Student: The target is an ABM domain-containing protein: MIKVIIERRIMPGLEEEFEQAAREAMRVSLGVRGFVGGETLVELGHTDRRLMITKWRDLRAWKEWHASEARADAMQRILPLLTEDETIRVYEPGY

The starting nanobody is: EVQLLESGGGEVQPGGSLRLSCAASGFTISLHFNSWYRQAPGKQREWVSTILYDGSTEYAESVKGRFTISRDNAKNTLYLQMSSLRAEDTAVYYCATQLNTSGAGSTDFEIYWGQGTLVTVKP

Co-folded model of the target and the binder:
């Protein structure tokens, strides 16, 4: 099992629109083969700063999703709402 | 043990109706997000509908007005009433639950799936 951690920074005032778009994207990702679970977080005191922790069965499942047209379509509504490119980091179990 | 068991699939003619059931065990269905997904041959699994804790419901645009999600909390069962069925509704239908697995106070979840029930709308 791997974790993929995604950081996003939302244009001020667009948090509600982002949440709607992110909810729609999450519905798509929940159905993807190899997706296991996750958590979505808002930084305290910074409603424009969002963290997603996603859990995947293996790296192949993440790479297939990341390169998919389904992800590209889901991201079309999200990307224009961000002040900068999202940061994606992939982790394996550690100590 | 968390289990989700779908039933009610079958063959139906266009314009027909079916009711799908998903019996849940090992957890209380009303405390979580419960959804229906479907997967047509050669396609990705797609979201159909969700019912939230407060009983509010959401639908994919392709099924709005034709499908109704509901639950019976006493029976711990999720339903999908499908009406005005079309050939493009042919798929394996899955129930799914986003379940907190880390205990009290945790916000992380894992998604759990049933085995699926086949719905075939004959041309």
């Amino acid at each position: 099992m791997i974790k993929v951690i995604i950081e996003r920074r939302i244009m001020p005032g667009l948090e509600e629109e982002f949440e709607q778009a992110a909810r729609e994207a999450m519905r798509v990702s929940l159905g993807v083969r190899g997706f296991v679970g996750g958590e979505t977080l808002v930084e305290l005191g910074h409603t424009d700063r969002r963290l997603m922790i996603t859990k995947w069965r293996d790296l192949r499942a993440w790479k297939e999703w990341h390169a998919s047209e389904a992800r590209a379509d889901a991201m079309q509504r999200i990307l224009p709402l961000l002040t900068e490119d999202e940061t994606i980091r992939v982790y394996e179990p550690g100590y | 043990e968390v289990q989700l068991l779908e039933s009610g699939g079958g063959e139906v003619q266009p314009g027909g109706s079916l009711r799908l059931s998903c019996a849940a065990s090992g957890f209380t269905i009303s405390l979580h997000f419960n959804s229906w997904y479907r997967q047509a041959p050669g396609k990705q699994r797609e979201w159909v509908s969700t019912i939230l804790y407060d009983g509010s419901t959401e639908y994919a645009e392709s099924v709005k007005g034709r499908f109704t999600i509901s639950r019976d909390n006493a029976k711990n069962t999720l339903y999908l009433q499908m009406s005005s069925l079309r050939a493009e509704d042919t798929a394996v239908y899955y129930c799914a639950t986003q379940l907190n697995t880390s205990g009290a106070g945790s916000t992380d979840f894992e998604i759990y799936w049933g085995q699926g029930t086949l719905v075939t709308v004959k041309p």

All structures and binding outcomes here are computed predictions, not measurements.

Is Q98L with T107N in the binder favourable or unfavourable for binding?

Tutor: Strongly unfavourable, by prediction. Q98 originally rests against the target's L30, and T107 hydrogen-bonds to its E39. The variant cannot be placed reliably on the target, so neither replacement can be singled out. The start remains the working design.

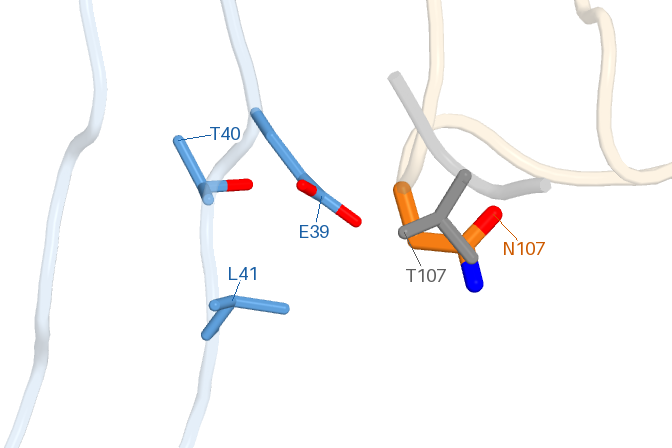
T107N overlaid on the earlier pose near target E39, T40 and L41, with the old side chain gray, the new one orange and the target's residues blue. Throughout, dashed lines are the polar contacts of just the one model drawn; a bond that most other predictions lack is treated as absent in the text.

Student: Assume T107I and D108L are introduced. Is binding predicted to drop?

Tutor: Yes, steeply, and no dependable binding arrangement emerges. Hydrocarbon side chains cannot reproduce T107's hydrogen bond to target E39 or D108's salt bridge to target K55, which may contribute.

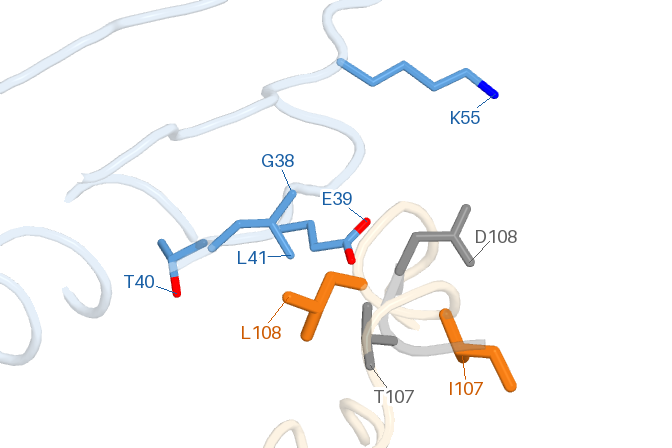
D108L and T107I beside target E39, T40 and K55.

Student: Do T107V, D108Y and F109Q improve recognition of the target?

Tutor: No, predicted recognition becomes much worse, with the placement uncertain. Besides changing those two polar residues, this removes the F109 ring, which lies against target L30, F35, G37 and G38. Polar glutamine probably suits that nonpolar patch poorly.

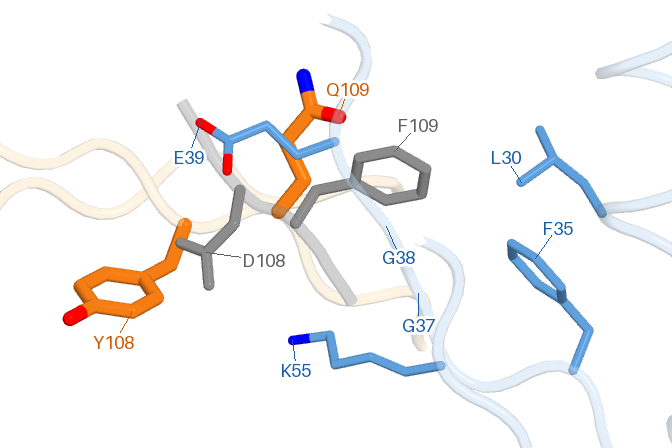
F109Q and D108Y overlaid on the earlier pose near target L30, F35, E39 and K55.

Student: Is the variant with F33I and I111V going to bind worse?

Tutor: No, it is predicted to bind far better, and becomes the working design. In CDR3, the smaller valine keeps isoleucine's contacts with target L30 and V36, including the backbone hydrogen bond to V36. Position 33, in CDR1, has no stable target contact either way. Binder Y37 gains contact with L30, while D108 loses its salt bridge. These shifts don't readily explain so large a gain.

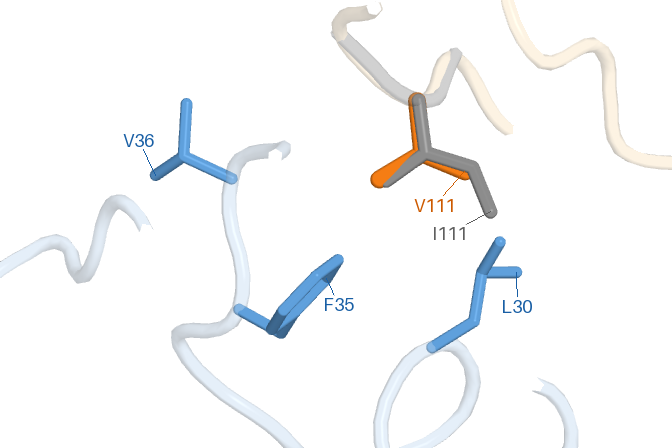
I111V beside target L30, F35 and V36.

Student: Do Y53P, S102G and A104P reduce affinity?

Tutor: No, predicted affinity increases, and all three carry forward. None of these positions steadily touches the target before or after, though D108 regains its salt bridge with target K55. Proline restricts the backbone and glycine frees it, so the benefit may come from the shapes of CDR2 and CDR3.

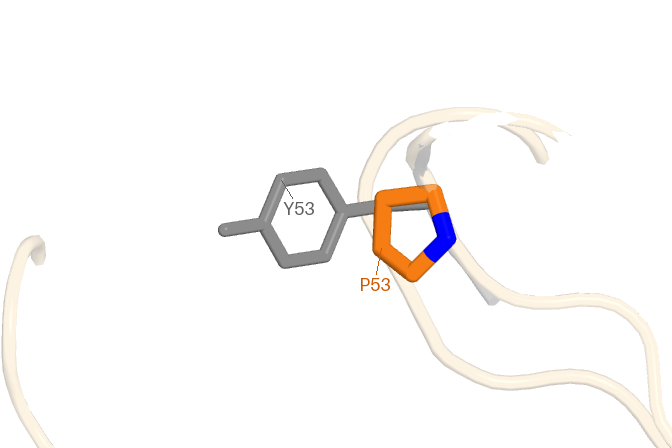
Y53P, with no target residue close enough to draw.

Student: Should I expect D108S and F109I to boost binding?

Tutor: No, expect a large decline, with no trustworthy model of the complex. Serine lacks the charge that pairs with target K55, and branched isoleucine probably cannot lie over target G37 and G38 as a flat ring does.

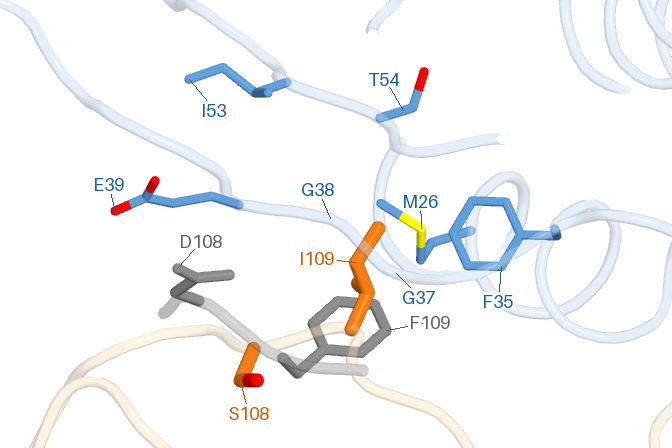
F109I and D108S overlaid on the earlier pose near target F35, G37, G38 and E39.

Student: Are Q98M and E110K favourable or unfavourable?

Tutor: Very unfavourable in the prediction. M98 still touches target L30, and K110 still touches target V36. However, E110's salt bridge to target K55 disappears, as does binder Y37's contact with L30. Putting a positive charge near that lysine is a plausible cause, though it isn't isolated.

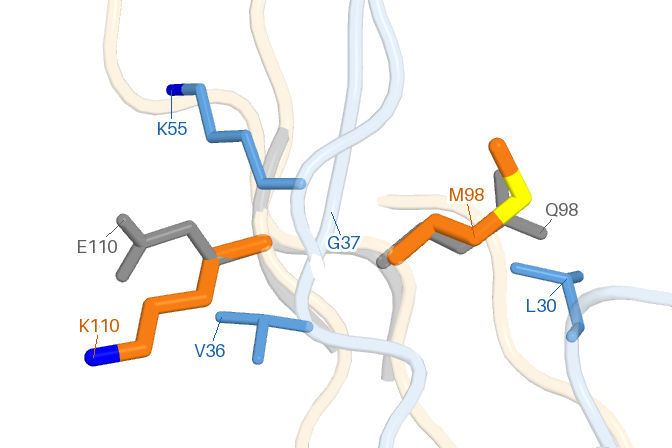
E110K and Q98M beside target L30, V36 and K55.

Student: Suppose E58Q and D108Y are introduced. Is binding predicted to drop?

Tutor: Yes, it is predicted to drop. In CDR2, E58's salt bridge with target R27 becomes a hydrogen bond, usually a weaker attraction. Y108 lies along target G37, G38 and E39 but forfeits the bridge to K55. The binder also loses T107's hydrogen bond to the target's T40 backbone, and the nonpolar contacts of Y37 with target L30 and V111 with target V36.

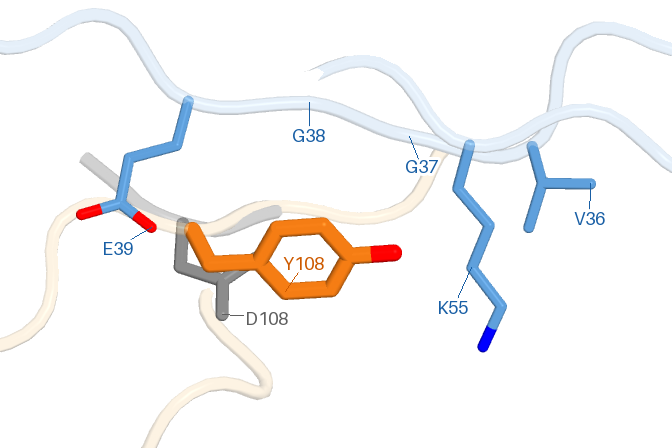
D108Y beside target G37, G38, E39 and K55.

Student: Do T101V, D108F and F109I confer improved recognition?

Tutor: No, modelled recognition worsens. T101 only grazes target K55, and valine makes no lasting contact. I109 keeps the backbone hydrogen bond to target G38 but loses the ring's packing. F108 gives up the salt bridge yet spreads across target G37, G38, E39, I53 and K55, its backbone bonding to E39. That may cushion the loss compared with the earlier F109I variant. Binder T107 shifts from target T40 to E39, and Y37 and V111 again lose those nonpolar contacts.

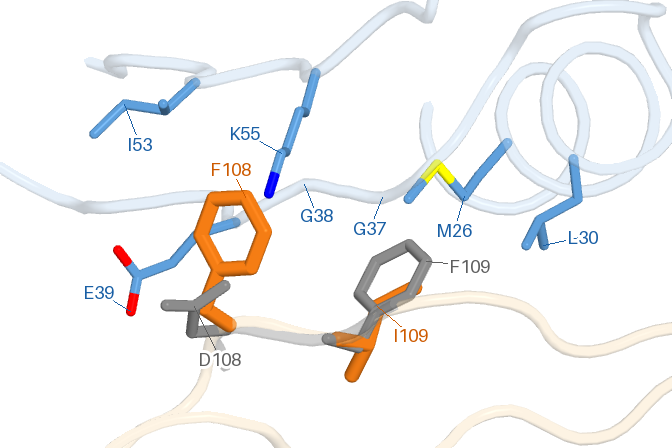
F109I and D108F beside target L30, G38, E39, I53 and K55.

Student: Will the variant with E58Q and F109L bind worse?

Tutor: Yes, far worse by prediction, without a reliable placement. Glutamine removes the charge facing target R27, and leucine, though hydrophobic, may not cover the surface that phenylalanine does.

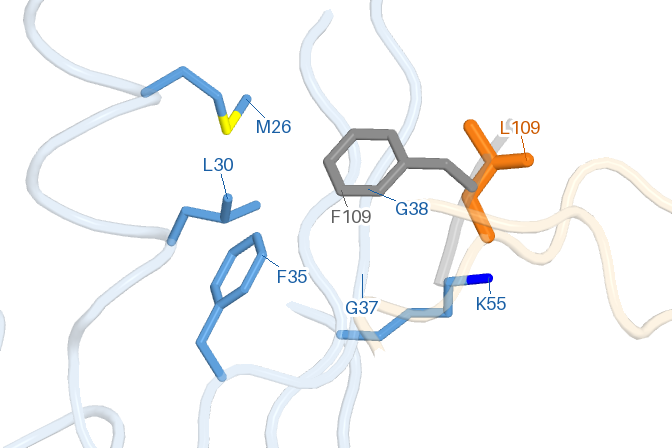
F109L overlaid on the earlier pose near target L30, F35, G37 and G38.

Student: Do E58I, T107A and F109Y reduce affinity?

Tutor: Yes, computed affinity falls sharply, and the new contacts are uncertain. Isoleucine cannot form a salt bridge with target R27, and alanine lacks the hydroxyl to bond with the target's T40 backbone. Tyrosine keeps the ring but adds a polar group; its own effect cannot be separated.

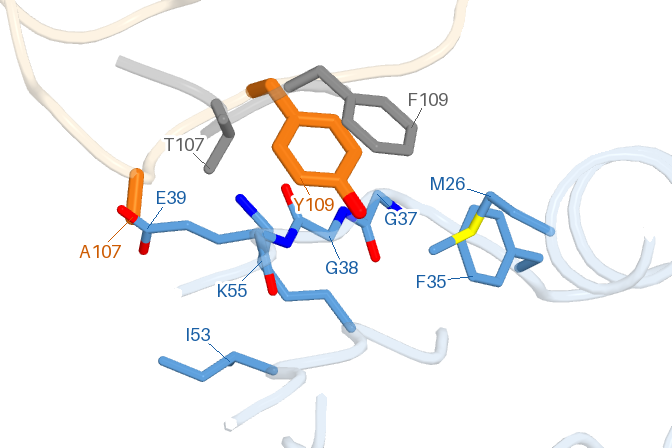
F109Y and T107A overlaid on the earlier pose near target M26, F35, G38 and E39.

Student: Should I expect a boost from D108P and F109S?

Tutor: No, expect a severe decline, with no settled binding mode. Both the charge facing target K55 and the ring are gone. Proline might also distort the neighbouring backbone where it pairs with target G38.

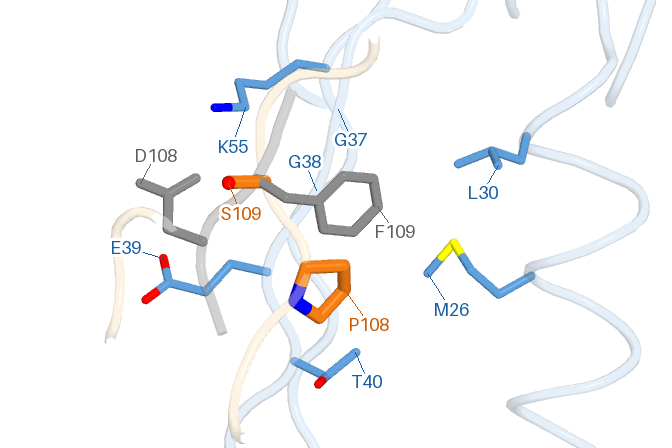
F109S and D108P overlaid on the earlier pose near target L30, G38, E39 and K55.

Student: Are L52E and D108E favourable or unfavourable?

Tutor: Favourable, by prediction, and both join the working design. Position 52 has no persistent target contact in either form. E108, like the aspartate, touches the similarly charged target E39, but it lacks the salt bridge to K55, so that bridge seems dispensable. Binder E58 now also nestles against target R27, which may help, but the contacts don't clearly explain the gain.

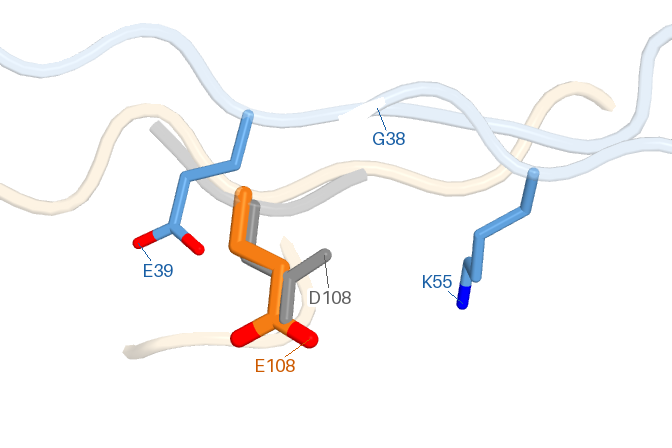
D108E beside target G38, E39 and K55.

Student: Assume Q98I and F109Q are made. Is binding predicted to drop?

Tutor: Yes, greatly, and the variant has no convincing position on the target. In the working design, Q98 and F109 both touch target L30, and the ring also reaches target M26. Changing both probably disrupts the fit against that helix.

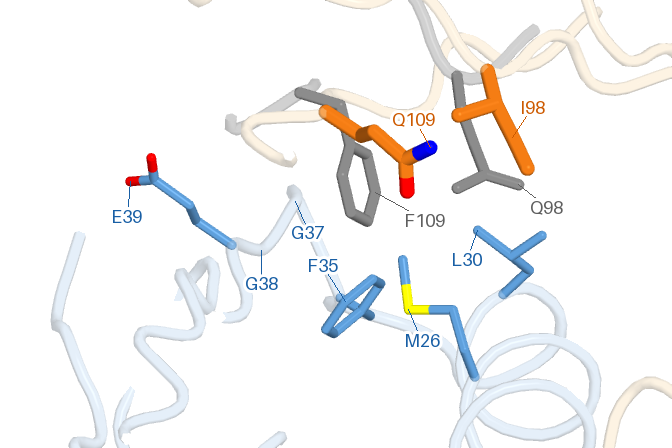
F109Q and Q98I beside target M26, L30, F35 and G38.

Student: Do F109P and V111A improve recognition?

Tutor: No, predicted recognition is much poorer, and the complex is uncertain. F109 and V111 form backbone hydrogen bonds with target G38 and V36. Proline lacks both the aromatic ring and a backbone NH, while alanine offers less surface to target L30, F35 and V36. Strand pairing and packing may both suffer.

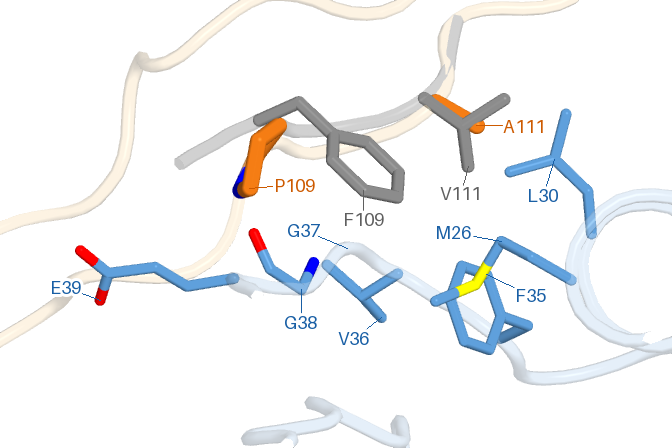
F109P and V111A overlaid on the earlier pose near target L30, F35, V36 and G38.

Student: Is the variant with Q98I and V111M going to bind worse?

Tutor: Yes, it is expected to bind far worse. I98 still meets target L30. M111 keeps contact with target L30 and F35 and the backbone bond to V36, but no longer packs against V36. Binder Y37 loses L30, and F109 loses target M26. Shape seems to matter here beyond hydrophobicity.

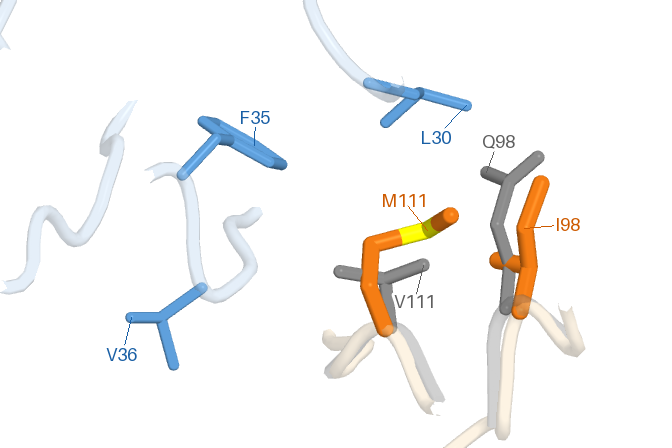
V111M and Q98I beside target L30, F35 and V36.

Student: Which design comes out best?

Tutor: The one carrying F33I, L52E, Y53P, S102G, A104P, D108E and I111V, predicted to bind far better than the start: EVQLLESGGGEVQPGGSLRLSCAASGFTISLHINSWYRQAPGKQREWVSTIEPDGSTEYAESVKGRFTISRDNAKNTLYLQMSSLRAEDTAVYYCATQLNTGGPGSTEFEVYWGQGTLVTVKP

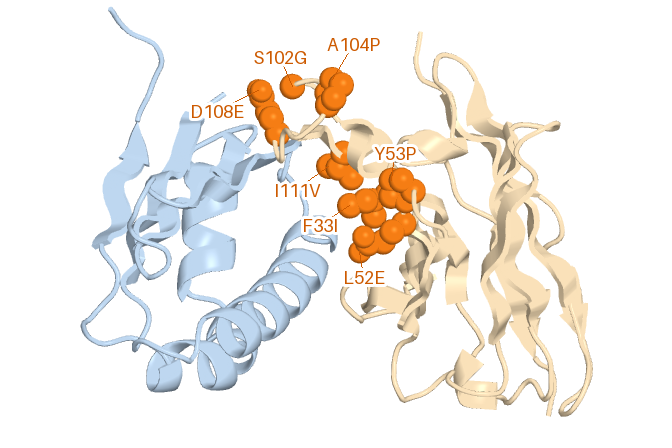
The final complex, with the target pale blue, the binder pale orange and side chains that differ from the start as orange spheres.

Student: What does this target want from a binder?

Tutor: The predictions favour a CDR3 whose backbone pairs with the target's strand at V36 and G38, with phenylalanine at 109 and a compact valine at 111 covering the patch around target L30 and F35. Binder Q98 also meets L30, while framework Y37, R45, W47 and W113 line the target helix from R27 to G31.

Around that core, they favour acidic E58 and E110 facing target R27 and K55, and T107 bonding to the target's T40 backbone. Binder position 108 accepts aspartate or glutamate, and loop positions without direct contacts may matter too.

They disfavour replacing F109, making Q98 or T107 hydrophobic, and removing the negative charge at 58, 108 or 110. Every variant combines replacements, so each of these single-position preferences remains an inference.